User: How does a binder cover exposed hydrophobic side chains while accommodating the charges beside them? That is the problem at this largely helical site on DNA polymerase III subunit delta from Pseudomonas.

Target sequence: MNQHDQAAGLRQWAQQRVAQPTLMLFGSAKEAALAEQTLERWHRQGQRWVGDPACWQVRAVDNYRSDLPERWGVWIDSDLDAFRRTFTTLRRLREQGGPVQVLALHAGFAQQGLLNNLREAVQRYLGVRLLLITETHT

Starting minibinder: MSGLNLKEVKERMREAADELRELAKKMPPAPKGIPKSIEADVNGVKIPFILVPEELASPEIRKEYRRIMKELNELIKLYSKLKEEEEAAQ

This is the structural model for those sequences.
């Protein structure tokens, strides 16, 4: 086996690592850890798009930059003011030129009507499609 | 044993929501045609959700907003507790 074959093998290995999906989170490191737990929960619930949760890299940032990966999410807290804080976060993301599609991550809200109202508000006033995952009772 | 039932908790939530509506009238406009608030249902009660960024409101308005929101969060927790107790008794 020659040196070109070894280099090709190393490039394939690096490309497999580069294929690891990245979720950009507009939020804190604490929220990134909670988002990882949410991906694990969705995997257990049969959400096929998640794949292996350990393959996801969740990166928390304060600001949008156009050279960052394209998959964006936002953590939604369970308290009542989370609606306002999340709306403000998404507004700032859009003002910075951020994406128009954002995944909603949360601990499993009993107030699903609240999440739907938030989705409608951010679509109407910000032009952001907030992606809500329907969860099962497990 | 407790002094509040589910109906009374909801009524207190409505009172807090009314305070929040009055407070919203005192807030500056939100940017770019965004309304100051929108109405959403929480446990059968219409709650105004403020969309004005906190930093645009005066310190006095922010303090009153946080007081009302703290009260609403406590009432929602109490509602959940009472609802669980009602279901367990059936």

Expert: The target's L80, F83, F87, L114 and Y125 offer surface to bury, while its D79, D81 and R84 need water or polar partners. Each step compares a binder substitution with the parent, the best design so far. All structures and outcomes here are computed predictions, not laboratory measurements.

User: Binder loop residue L51 rests against target F83 and F87. What does L51M do?

Expert: It ranks about level with the parent, so leucine stays. Methionine keeps target F87 and trades F83 for R84, apparently an even exchange.

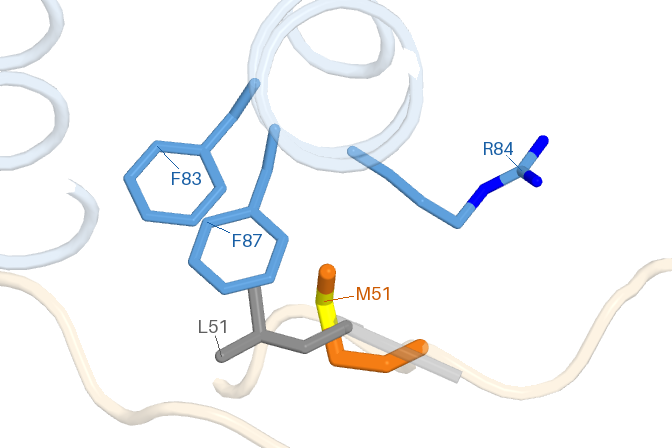
L51M beside target F83, R84 and F87, with the old side chain gray, the new one orange and target residues blue. Throughout, dashed lines are the polar contacts of just the one model drawn; some don't hold up in repeat predictions, and the text doesn't count them.

User: Y65, on the binder's second helix, lies against target D81 and R84 and hydrogen-bonds to both. What about Y65F?

Expert: Predicted affinity decreases sharply, and no reliable binding geometry emerges. This parent probably depends on the hydroxyl to accommodate those charges.

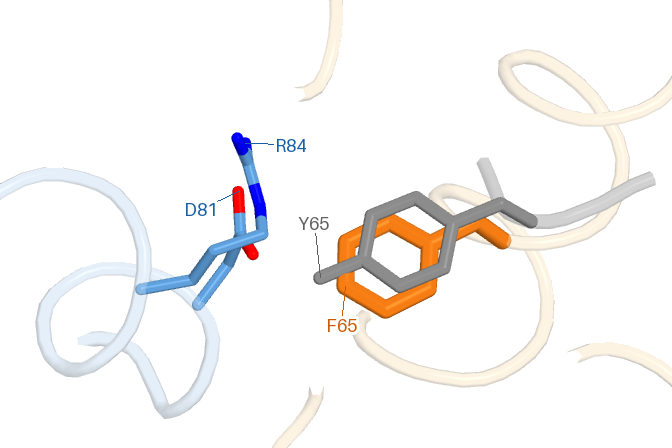
Y65F with target D81 and R84.

User: I38, on the binder's first strand, contacts target F83. How does I38V fare?

Expert: Its rank is essentially unchanged, and isoleucine remains. Valine touches target F83 and also Y125, suggesting that a smaller branched side chain suffices.

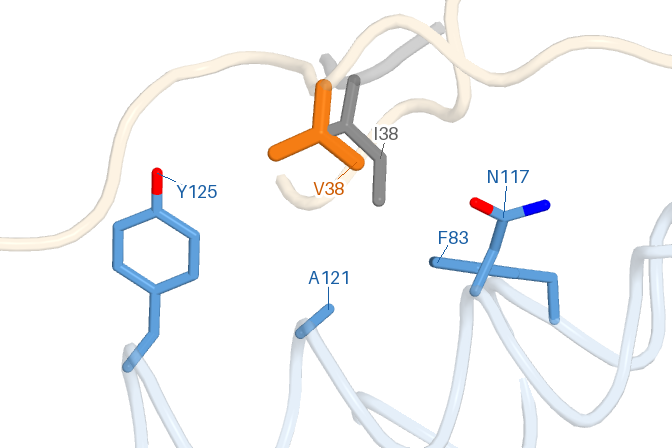
I38V with target F83, N117, A121 and Y125.

User: And Y65N, replacing the tyrosine that bonds to target D81 and R84?

Expert: It underperforms in silico, and its placement is uncertain. The penalty is milder than with phenylalanine, perhaps because a polar amide suits charged neighbors better than a bare ring.

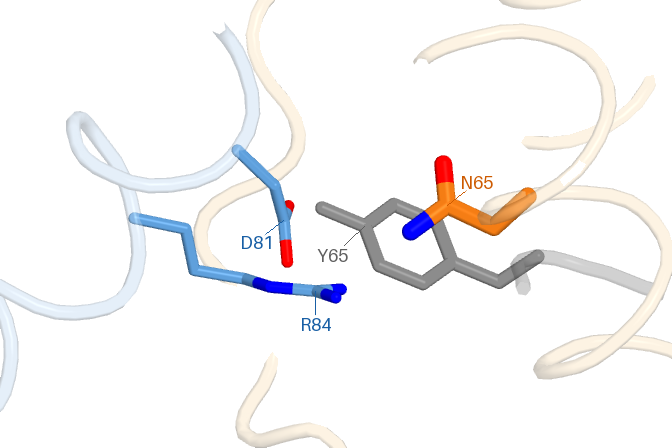
Y65N with target D81 and R84.

User: What if L51H replaces the leucine against target F83 and F87?

Expert: The variant ranks lower, with no dependable pose. Since methionine is tolerated, histidine may be too polar or rigid for this aromatic patch.

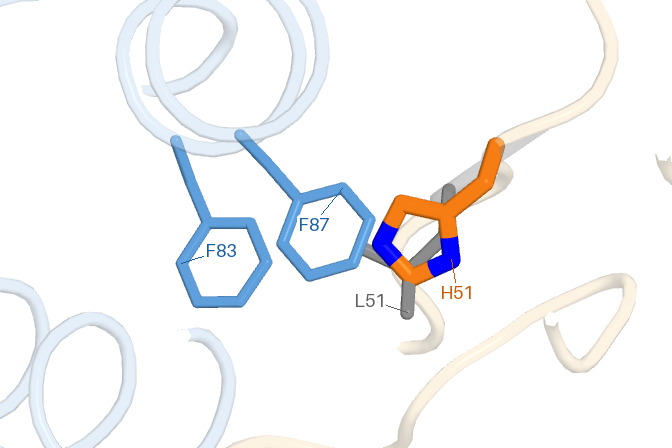
L51H with target F83 and F87.

User: Binder N73, on the second helix, touches target D79 and hydrogen-bonds to the L80 backbone. What follows from N73R?

Expert: It is predicted to weaken binding, and the complex is poorly defined. Arginine could complement target D79, but is probably too long to preserve the backbone bond.

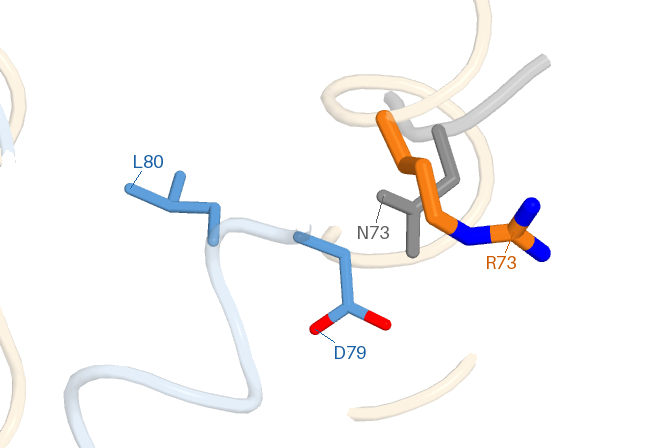
N73R with target D79 and L80.

User: I50, on the binder's second strand, only grazes target R84. How does I50D compare?

Expert: It is less likely to bind, by the model. No clear pose supports a salt bridge, and aspartate's poor fit to strands may unsettle the binder.

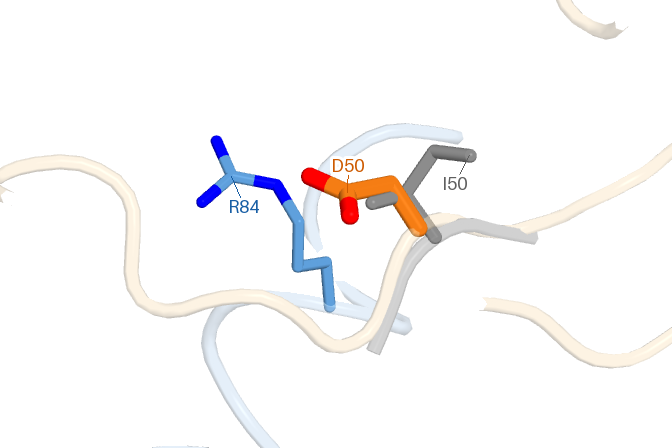
I50D with target R84.

User: Binder loop residue I34 leans on target F87. What happens with I34L?

Expert: Predicted affinity decreases, and the binder finds no convincing position. The side chains are isomers, so shape probably matters here beyond hydrophobicity.

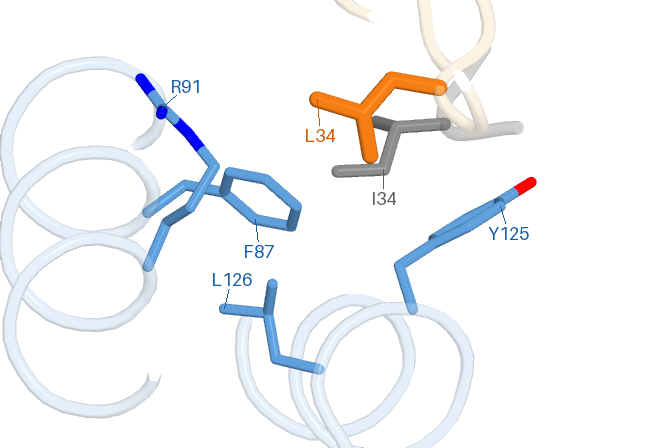
I34L with target F87, R91, Y125 and L126.

User: Its neighbor P35 sits against target Y125. And P35K?

Expert: That step ranks far lower, leaving no trustworthy pose. Proline may both shape the loop and present a compact surface to the aromatic ring.

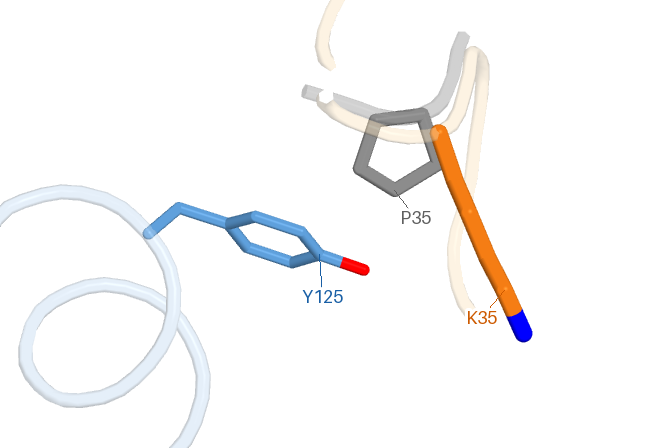
P35K with target Y125.

User: I47, on the binder's second strand, scarcely reaches target L80. Does I47L matter?

Expert: Predicted affinity holds about steady, and the starting design remains the parent. Leucine is equally peripheral, which likely explains the tolerance.

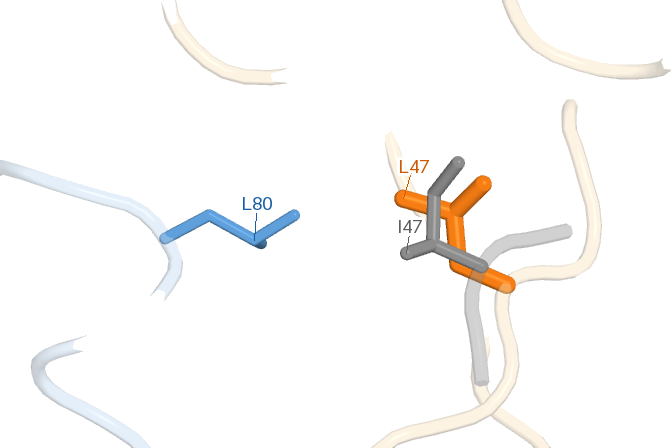
I47L with target L80.

User: I76, on the binder's second helix, presses against target L80. What does I76A do?

Expert: It outperforms the parent in silico and is carried forward. Alanine only brushes target L80, and binder L72 loses its contact there too. Lost contacts do not explain the gain, though less bulk might let the helix settle more comfortably.

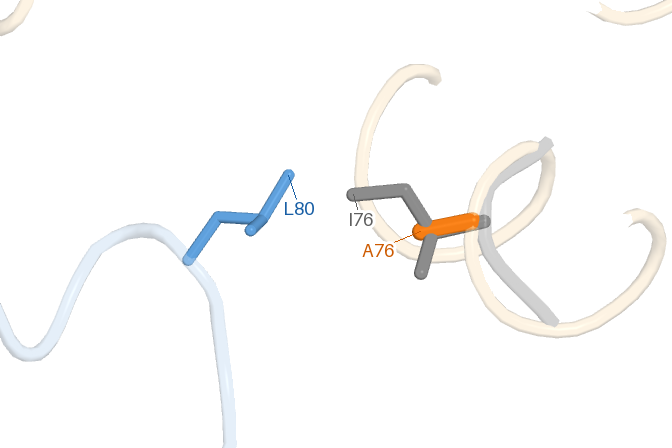
I76A with target L80.

User: On that helix, M69 contacts target L80 and D81. How does M69V fare?

Expert: It ranks lower than the new parent. Valine retains target D81 but loses L80, suggesting that methionine's hydrophobic reach matters.

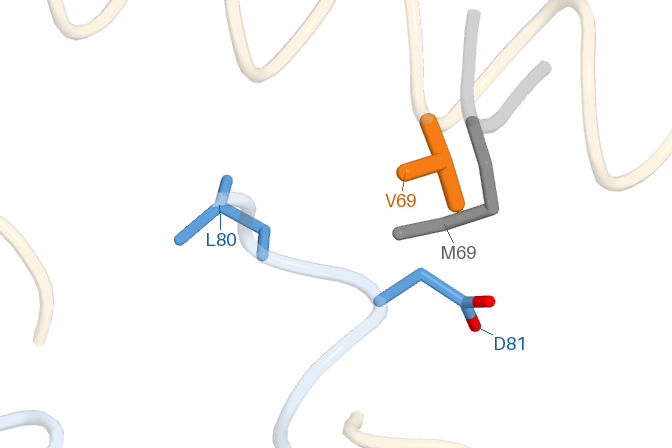
M69V with target L80 and D81.

User: What about P35L, at the proline facing target Y125?

Expert: Binding is predicted to weaken. Leucine still meets Y125, but the binder shifts: its A76 gains packing against target L80, while its N73 loses that packing and its I34 leaves target F87. This again suggests that proline positions the loop.

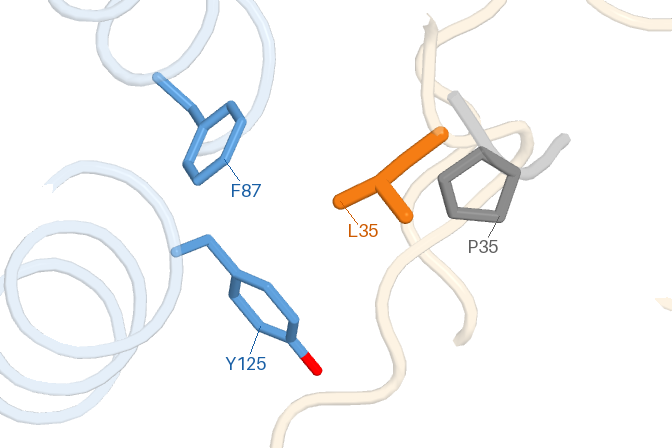
P35L with target F87 and Y125, the old binder overlaid on the new pose.

User: And M69R, replacing the methionine against target L80 and D81?

Expert: It underperforms by a wide margin in silico, without a credible bound arrangement. Burying a charge beside target L80 probably costs more than any attraction to D81 repays.

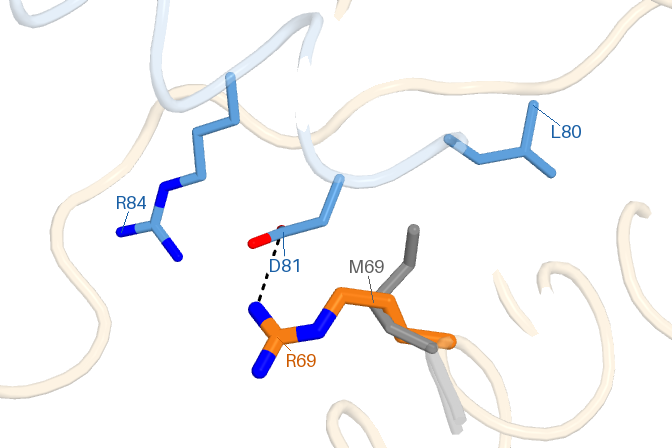
M69R with target L80, D81 and R84.

User: I34W puts a large ring where isoleucine meets target F87. What is the result?

Expert: The design is less likely to bind, by the model. Tryptophan keeps target F87 and adds R91, so contacts alone do not explain it. As with leucine, the loop may prefer isoleucine's shape.

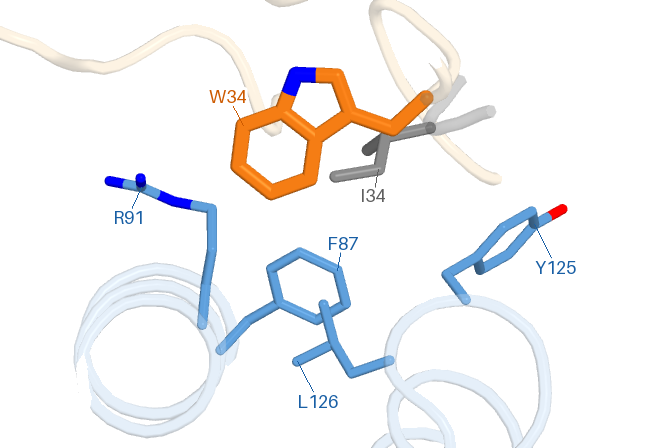
I34W with target F87, R91, Y125 and L126.

User: The binder's own E84, on the second helix, has no lasting target contact. What about E84K?

Expert: Predicted affinity increases, and E84K joins I76A in the parent. Lysine makes no persistent contact either, so any explanation is tentative: reversing the charge may alter long-range electrostatics or interactions within the binder.

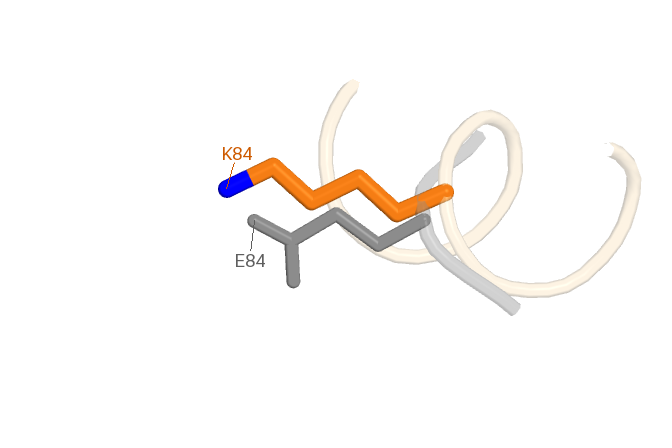
E84K on the binder, with no target residue near enough to draw.

User: F49, on the binder's second strand, nestles against target L80, F83 and L114. How does F49M compare?

Expert: It is predicted to strengthen binding and enters the parent. Methionine keeps target F83 and L114 but gives up L80. Binder D41 gains a backbone hydrogen bond with target N117, and binder E54 now packs against target R84. A flexible side chain may let the strands seat better.

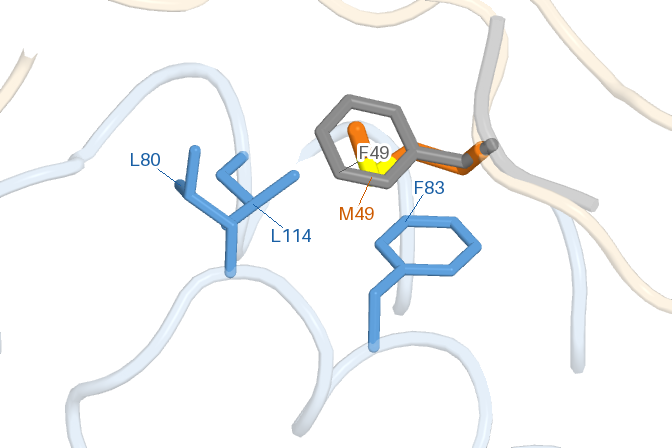
F49M with target L80, F83 and L114.

User: Binder N73 now touches target D79 and L80, still bonding to the latter's backbone. What does N73K do?

Expert: It ranks lower. Lysine forms a salt bridge with target D79, but loses the backbone bond and approaches positively charged target R85. Binder E54 also loses its packing against target R84. Together with arginine's result, this suggests that the backbone bond is worth more than a charge pair.

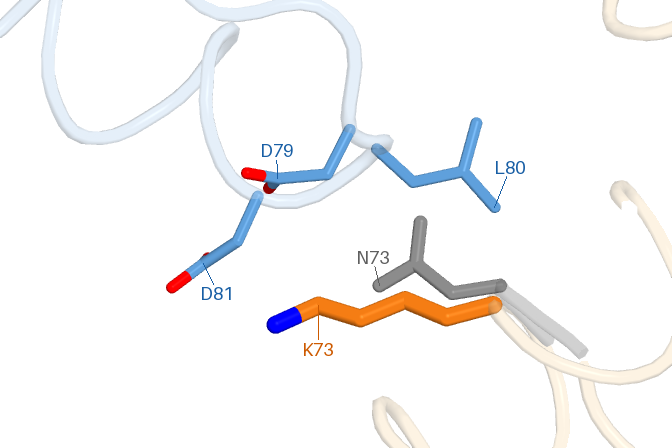
N73K with target D79, L80 and D81.

User: Binder Y65 still lies against target D81 and R84, bonding to both. How does Y65N fare in this parent?

Expert: The two rank about equally, and tyrosine stays. Asparagine makes only glancing contact with target R84. Since this substitution lowers the starting design's rank, the retained changes may together reduce reliance on the tyrosine.

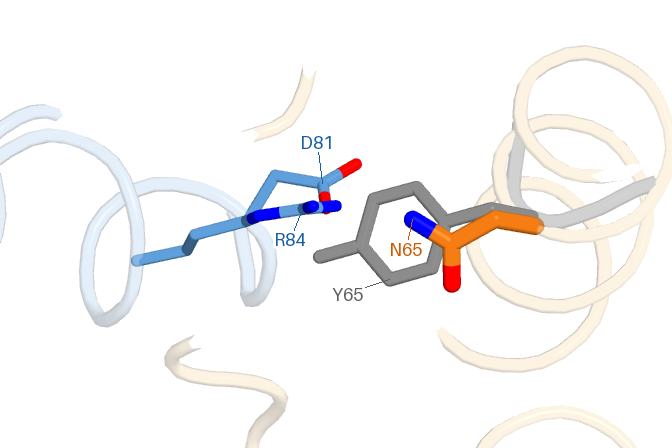
Y65N with target D81 and R84.

User: Which design ranks highest overall?

Expert: The one combining I76A, E84K and F49M, which ranks far above the start and has a confidently predicted interface.

Its sequence: MSGLNLKEVKERMREAADELRELAKKMPPAPKGIPKSIEADVNGVKIPMILVPEELASPEIRKEYRRIMKELNELAKLYSKLKKEEEAAQ

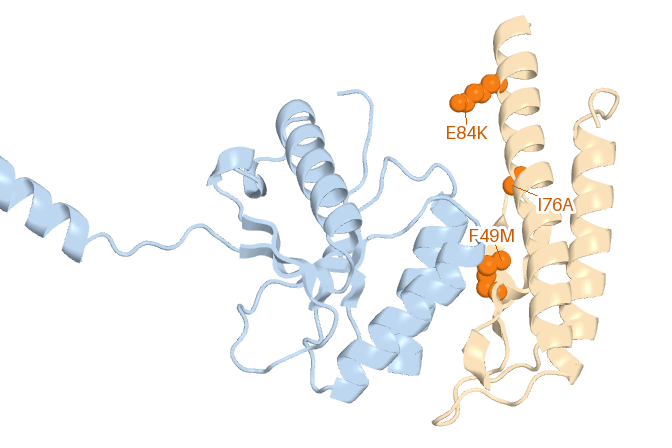
The whole final complex, with the target pale blue, the binder pale orange and side chains that differ from the start as orange spheres.

User: What does this target want from a binder?

Expert: The predictions favor well-fitted hydrophobic side chains over sheer bulk: binder I34 on target F87, P35 on target Y125, I38 on target F83 and A121, M49 on target F83 and L114, L51 on target F83 and F87, and M69 reaching target L80. Valine is tolerated at binder position 38, and methionine at 51.

For the polar contacts, they favor binder N73 bonding to the target's L80 backbone and binder Y65 pairing with target D81 and R84, although asparagine ranks similarly there in the final design. Binder D41, N43 and E54 add modelled links to target N117, Q111 and R84, respectively, but no substitution tests them. At the margins, the preference is for small alanine at binder position 76 and lysine at 84.

The predictions argue against introducing charge at binder positions 35, 50, 69 or 73, placing histidine at 51 or phenylalanine at 65, shortening M69, and reshaping the loop pair I34 and P35.